# Shaping a minibinder against a STAS domain

The starting design is a 72-residue helical minibinder, and its target is a STAS domain-containing protein from Marinilabiliaceae.

Target sequence: MDTAFSVDVKHDKNQSKILISGELIINHICKIRESILDAVDFSNNLDIRITNPSSLDVTFIQLMSSVKKSFENKGKECTIEGMFSEEIHGLISNAGFNNLFKL

Starting design: SMKEFFLEFASLFLAESDPENRELYKEFMKEQIEDMRDNGVPPEEIAEVLRYSAEKVKKEDPELAEFLLSQI

Predicted complex (target, then binder):
């Protein structure tokens, strides 16, 4: 049984880490958001790593922007690192979000 | 650019028939408009992006065009 996306969470004393992969699009965005919200703890900084997503749309980009803003509003850091195909890289660059993602 | 980003949302919205997904696109567009305000984008520039996007889609989806204009 294949899943369309994956959100894996690991909490250390000083940092939370979330690994995200799969189809990061509107069809799954509510479940992706819920998985992140269930896992986050604003007492720690957050590190999000997006590994080779098979697809990605502007809803996921906006979700990442909103998560980062929420952490920064609480005085915490949220870093988002992505390993993207050239096509997805182009989407991010054309949308003007190069600063959102550590590439 | 801001225009290209909004047109991408508009393109996905135009292709979307699921009422729940259409509402999600509206929610995400509202969040992006607030992000622009928080980052200091002038209100007249935001309005220009919204009017440009509404004009581009109004023949195909007048509801989407009205939504975009309502955000000005």
């Amino acid at each position: 049984m294949d899943t369309a996306f994956s959100v894996d969470v690991k909490h250390d004393k000083n940092q939370s880490k979330i690994l995200i992969s799969g189809e990061l699009i509107i069809n799954h965005i509510c479940k992706i958001r819920e998985s992140i919200l269930d896992a986050v703890d604003f007492s720690n900084n957050l590190d999000i790593r997006i590994t080779n997503p098979s697809s990605l749309d502007v809803t996921f980009i906006q979700l990442m922007s909103s998560v980062k803003k929420s952490f920064e509003n609480k005085g915490k850091e949220c870093t988002i690192e992505g390993m993207f195909s050239e096509e997805i890289h182009g989407l991010i660059s054309n949308a003007g979000f190069n600063n959102l993602f550590k590439l | 650019s801001m225009k290209e980003f909004f047109l991408e949302f508009a393109s996905l919205f135009l292709a979307e028939s699921d009422p729940e997904n259409r509402e999600l696109y509206k929610e995400f567009m509202k969040e992006q408009i607030e992000d622009m305000r928080d980052n200091g984008v002038p209100p007249e520039e935001i309005a220009e992006v919204l009017r440009y996007s509404a004009e581009k889609v109004k023949k195909e989806d007048p509801e989407l065009a009205e939504f975009l204009l309502s955000q000005i």

Two binder helices form most of the interface. On helix 1, Phe5 covers the target's Val58, Ile61, Ala95 and Phe97. On helix 2, Leu24, Tyr25 and Phe28 meet a largely nonpolar patch around the target's Ile26, Ile29 and Thr59, while acidic side chains pair with the target's Arg33 and Lys69.

All structures here, and every rise or fall in binding, come from computation without experimental confirmation. Each candidate carries one or two swaps in the binder and is compared with the incumbent, the best design up to that point.

## Along the two contact helices

Problem: What does glutamine in place of Leu12 do on helix 1?

Solution: It brings a predicted gain and becomes the incumbent. Leucine only grazes the target's Val58, whereas glutamine rests against it and hydrogen-bonds to its backbone. An amide probably suits this spot because it offers a polar partner that leucine cannot.

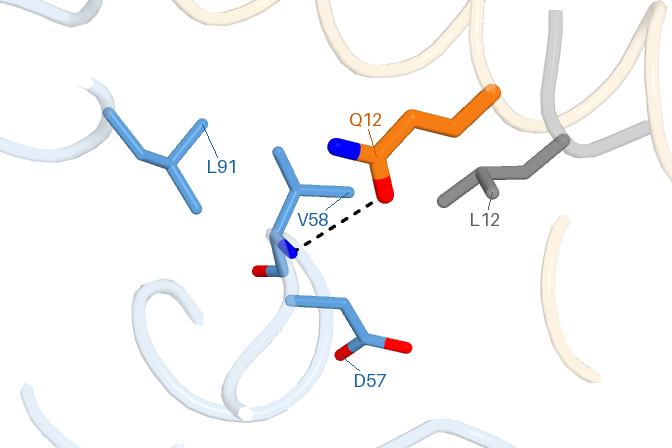
Glutamine (orange, new) in place of Leu12 (gray, old), with the target's Asp57, Val58 and Leu91 in blue. Dashes in these pictures mark polar contacts in a single prediction; a bond that most other predictions lack is treated as absent in the text.

Problem: How does glycine fare in place of Asp38, late in helix 2?

Solution: Predicted binding is about the same, so the incumbent stays. The salt bridge to the target's Lys69 disappears, which suggests that this peripheral charge pair contributes little.

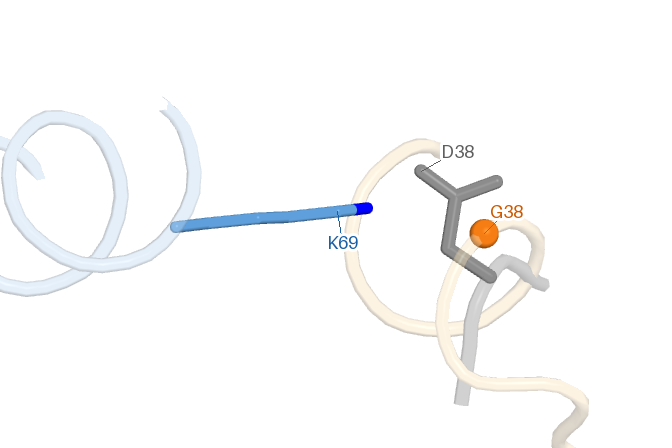
Glycine in place of Asp38, beside the target's Lys69.

Problem: What follows from histidine in place of Phe9, on helix 1?

Solution: The swap is computed to be neutral and is not kept. Histidine retains contact with the target's Val58, leaves Thr59, and hydrogen-bonds to Gln62. The new bond may offset the lost nonpolar surface.

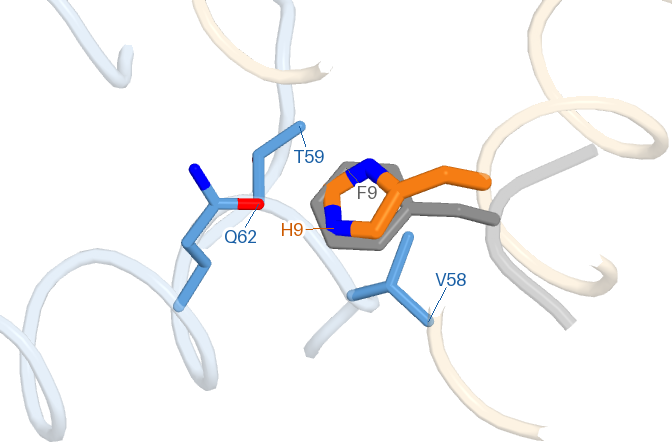
Histidine in place of Phe9, with the target's Val58, Thr59 and Gln62.

## Helix 1 and the patch around the target's Ile26

Problem: What happens with lysine in place of Gln12 and, on helix 2, tyrosine in place of Leu24?

Solution: The candidate is predicted to bind far more weakly. It has no reliable modelled placement, so its contacts are unknown. Lysine may not reproduce the bond to the target's Val58, and tyrosine may crowd the target's Ile26 and Cys30, where leucine sits. Either could be responsible.

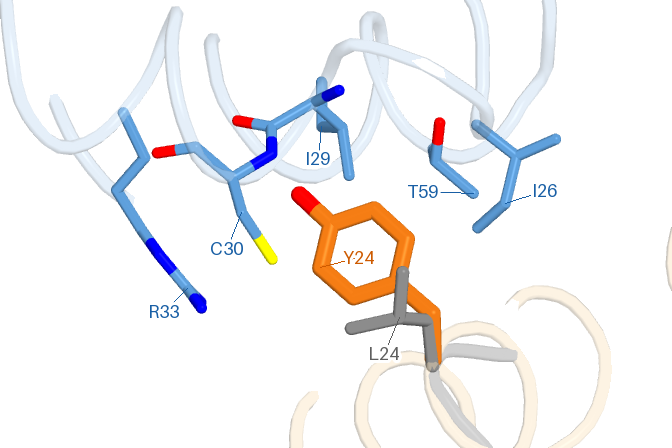
Tyrosine in place of Leu24, overlaid on the incumbent's pose, near the target's Ile26, Ile29 and Cys30.

Problem: And with arginine in place of Gln12 and glycine in place of Leu24?

Solution: A large predicted loss follows, again without a trustworthy pose. Glycine removes leucine's nonpolar surface and tends to destabilize helices, while arginine puts a long, charged group where a neutral amide sat. Their effects cannot be separated.

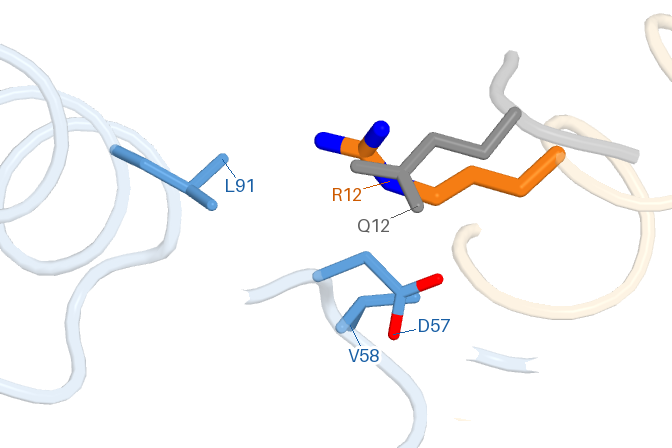
Arginine in place of Gln12, with the target's Asp57, Val58 and Leu91.

Problem: What comes of arginine in place of Glu4, early in helix 1?

Solution: This candidate is predicted to bind more tightly and takes over as incumbent. Glutamate hardly reaches the target's Asn94. Arginine lies against it and hydrogen-bonds to the backbone of the target's Ser93 and Asn94. Carbonyls near a helix end often lack partners, which plausibly favors a long donor over an acid.

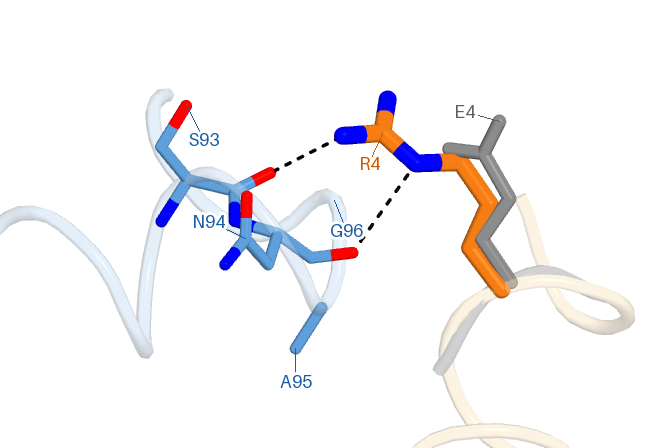
Arginine in place of Glu4, beside the target's Ser93, Asn94, Ala95 and Gly96.

## Polar positions on helix 2

Problem: What is the effect of asparagine in place of Glu31, midway along helix 2?

Solution: The predicted gain is large, and the swap is carried forward. Glu31's salt bridge to the target's Arg33 is gone, and asparagine only brushes that residue and the target's Gln62. However, the binder's Glu27 now pairs with Arg33, while its Phe5 and Tyr25 gain contact with the target's Ala95 and Val58, respectively. A shorter, neutral side chain may let its neighbors settle better.

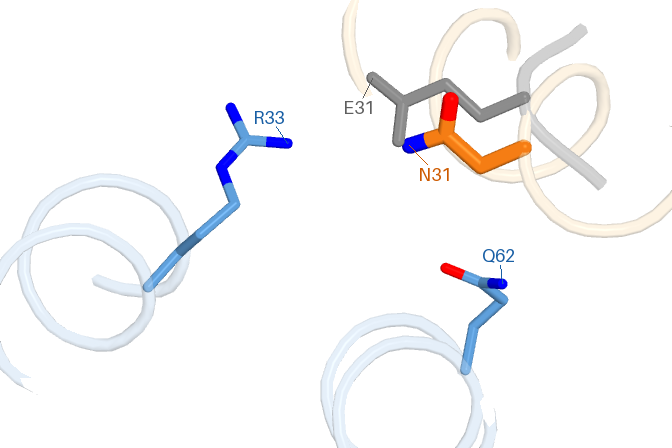
Asparagine in place of Glu31, with the target's Arg33 and Gln62.

Problem: Does lysine in place of Arg22, early in helix 2, matter?

Solution: Predicted binding is essentially unchanged, and arginine stays. Neither side chain makes lasting contact with the target, and the charge is preserved.

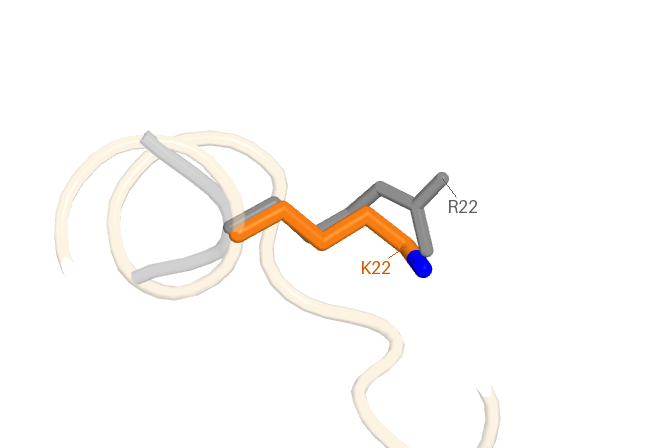
Lysine in place of Arg22, with no target residue close enough to draw.

## Helix 1 over the target's Val58

Problem: How does aspartate do in place of Glu8?

Solution: It is computed to be strongly unfavorable. Glutamate lies against the target's Val58 and Leu91, which aspartate, one carbon shorter, scarcely touches. Length seems to matter here, and new salt bridges from the binder's Asp35 and Asp38 to the target's Lys69 do not compensate.

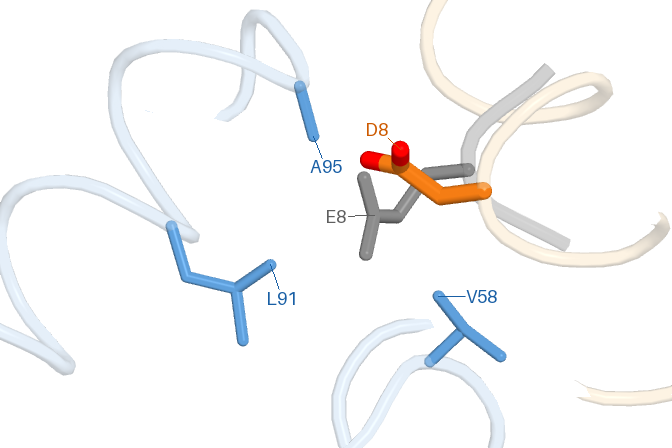
Aspartate in place of Glu8, near the target's Val58, Leu91 and Ala95.

Problem: What about methionine in place of Phe5?

Solution: The candidate is predicted to bind much worse. Methionine still meets the target's Val58, Ile61, Gln62 and Phe97 but misses Ala95, and the binder's Gln12 loses its backbone hydrogen bond. A broad, rigid ring probably fills this site better than a flexible chain.

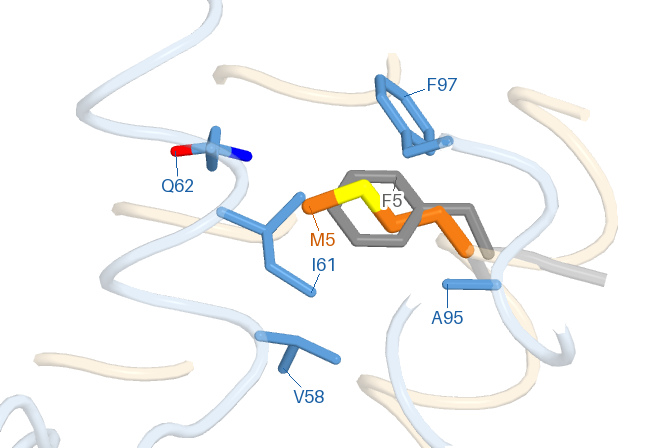
Methionine in place of Phe5, among the target's Val58, Ile61, Gln62, Ala95 and Phe97.

## The face of helix 2 and its surroundings

Problem: What results from glutamate in place of Tyr25 together with tyrosine in place of Phe28?

Solution: The pair gives a large predicted loss, with no dependable pose. In the incumbent, Tyr25 covers the target's Ile26, Val58 and Thr59, and Phe28 its Ile29, Thr59 and Gln62. Putting a charge on that mostly nonpolar surface could be costly, but this candidate alone cannot assign the blame.

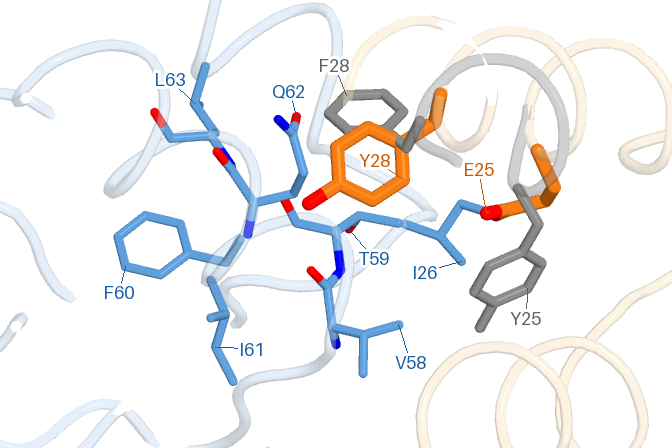
Glutamate in place of Tyr25 and tyrosine in place of Phe28, overlaid on the incumbent's pose, near the target's Ile26, Val58, Thr59 and Gln62.

Problem: How does isoleucine fare in place of Phe28?

Solution: Binding is predicted to be far weaker. Isoleucine keeps the target's Thr59 and Gln62 but no longer reaches Ile29, and the binder's Met2, Phe9 and Tyr25 also lose contacts. The site appears to need an aromatic ring's reach.

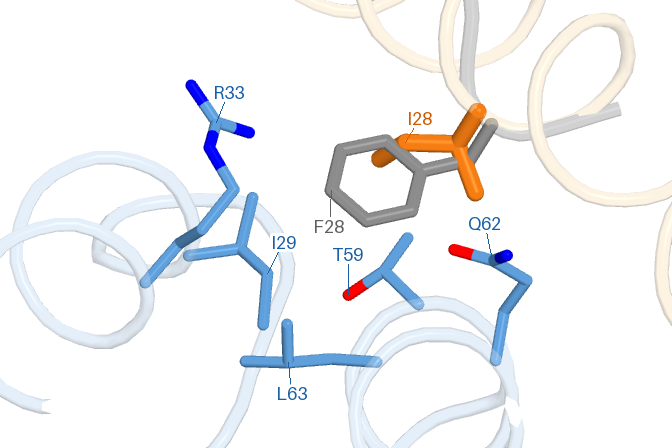
Isoleucine in place of Phe28, with the target's Ile29, Thr59 and Gln62.

Problem: What happens with histidine in place of Arg4 and tyrosine in place of Asn31?

Solution: The combination is computed to be very unfavorable. Arg4's contacts, already light in this incumbent, shrink to histidine's faint touch on the target's Asn94. Tyrosine leans on the target's Gln62, while the binder's Phe5 loses that contact and Gln12 its backbone bond. Added bulk may displace the helices, though neither swap is isolated.

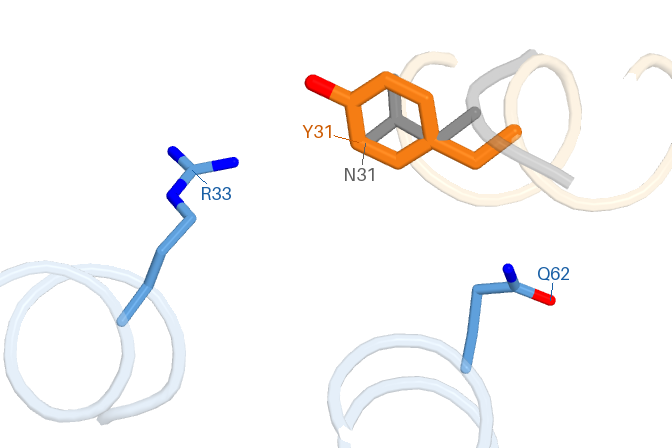
Tyrosine in place of Asn31, with the target's Arg33 and Gln62.

Problem: What does tryptophan in place of Glu16 do in the loop before helix 2?

Solution: It causes a large predicted loss, and the complex cannot be modelled with confidence. Glutamate only skims the target's Ile26, so the contacts do not explain the result.

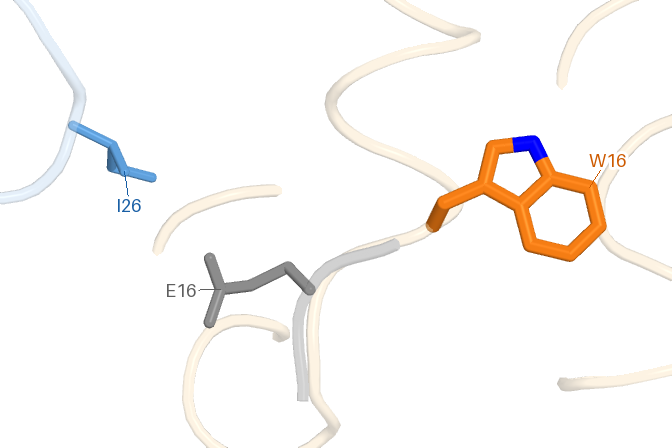
Tryptophan in place of Glu16, overlaid on the incumbent's pose, near the target's Ile26.

Problem: What follows from isoleucine in place of Leu24?

Solution: This candidate is predicted to bind much more weakly. Isoleucine holds the target's Ile26 and Cys30 but loses Ile29, and the binder's Tyr25 leaves the target's Val58. Since the two side chains are isomers, shape is the likely cause: isoleucine branches closer to the backbone.

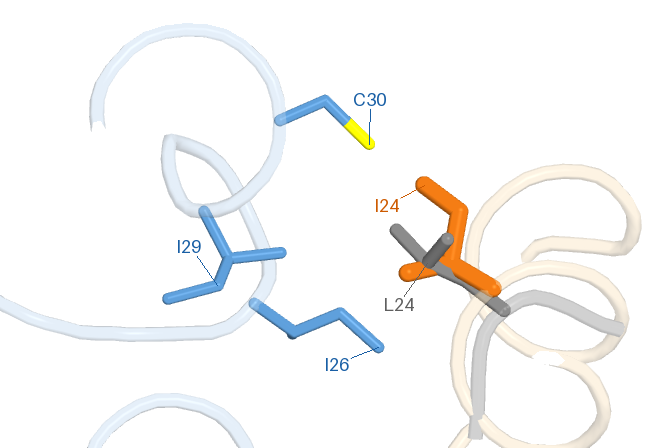
Isoleucine in place of Leu24, with the target's Ile26, Ile29 and Cys30.

Problem: How does asparagine do in place of Gln32, on helix 2?

Solution: The predicted loss is large. Glutamine rests against the target's Gln62, and asparagine hydrogen-bonds to it instead. Meanwhile the binder's Met2, Phe5 and Glu8 lose contact with the target's Phe97, Gln62 and Leu91, respectively. The shorter amide may make its bond at the expense of helix 1's fit.

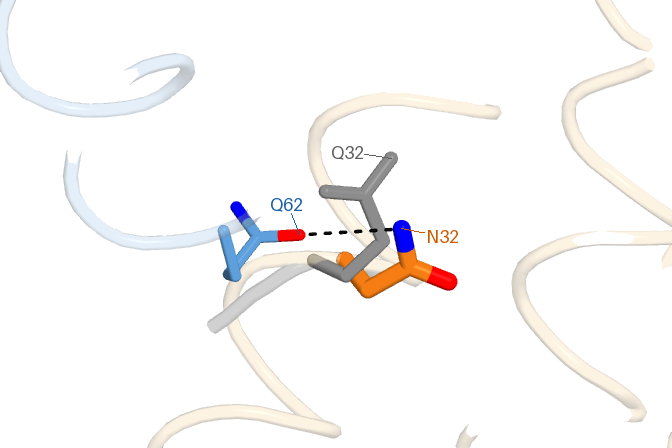
Asparagine in place of Gln32, beside the target's Gln62.

## Helix 2 along the target's Thr59 to Lys69

Problem: What comes of leucine in place of Asp35, on helix 2, with phenylalanine in place of Leu64, on helix 4?

Solution: The pair is predicted to bind better and becomes the incumbent. Aspartate hydrogen-bonds to the target's Gln62 and touches Ser66, whereas leucine lies against the target's Ser65 and Lys69, whose long carbon chain can suit a nonpolar partner. Binder position 64 stays off the interface but could affect the fold, so neither swap earns sole credit.

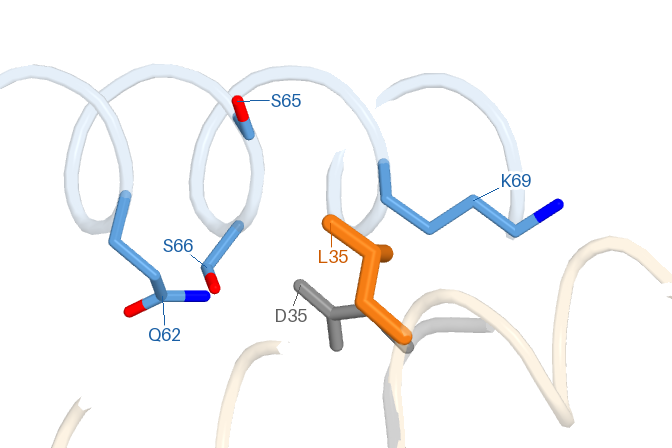
Leucine in place of Asp35, with the target's Gln62, Ser65, Ser66 and Lys69.

Problem: What does tyrosine in place of Phe28 do by itself?

Solution: It is computed to make little difference and is not kept. The ring still meets the target's Ile29, Thr59 and Gln62. This points to glutamate at binder position 25 as the likelier trouble in the earlier pair, although the incumbent has since changed.

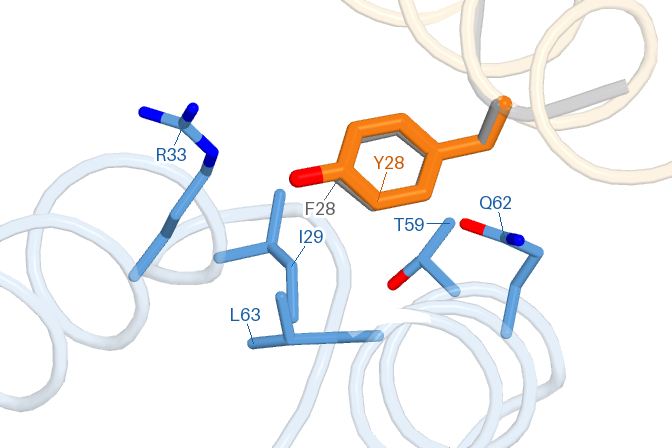
Tyrosine in place of Phe28, with the target's Ile29, Thr59 and Gln62.

## The whole interface

The best design carries Arg4, Gln12, Asn31, Leu35 and Phe64. It is predicted to bind far better than the starting design, with a confidently modelled interface.

Final design: SMKRFFLEFASQFLAESDPENRELYKEFMKNQIELMRDNGVPPEEIAEVLRYSAEKVKKEDPEFAEFLLSQI

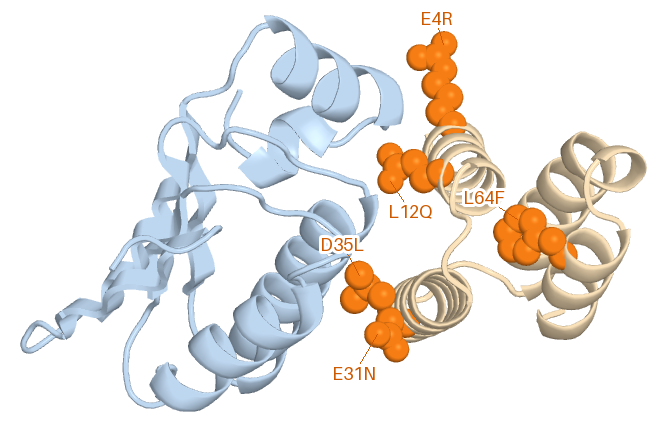
The final complex, with the target in pale blue, the binder in pale orange and the side chains that differ from the start as orange spheres.

Against this target, the predictions favor a closely fitted nonpolar core: binder Phe5 over the target's Val58, Ile61, Ala95 and Phe97, leucine at binder position 24 and an aromatic ring at 28, both reaching the target's Ile29, and probably Tyr25 between them. Around that core they favor glutamate's length at binder position 8, glutamine at 12 and 32, arginine at 4, a small neutral amide at 31 and possibly leucine at 35. Binder positions 9, 22 and 38 tolerate the alternatives tried.

They disfavor shortening binder residues 8 or 32, removing the ring at 5 or 28, isoleucine at 24 and tryptophan at 16. An added hydrogen bond or salt bridge does not appear to pay when it comes at the cost of the core's fit.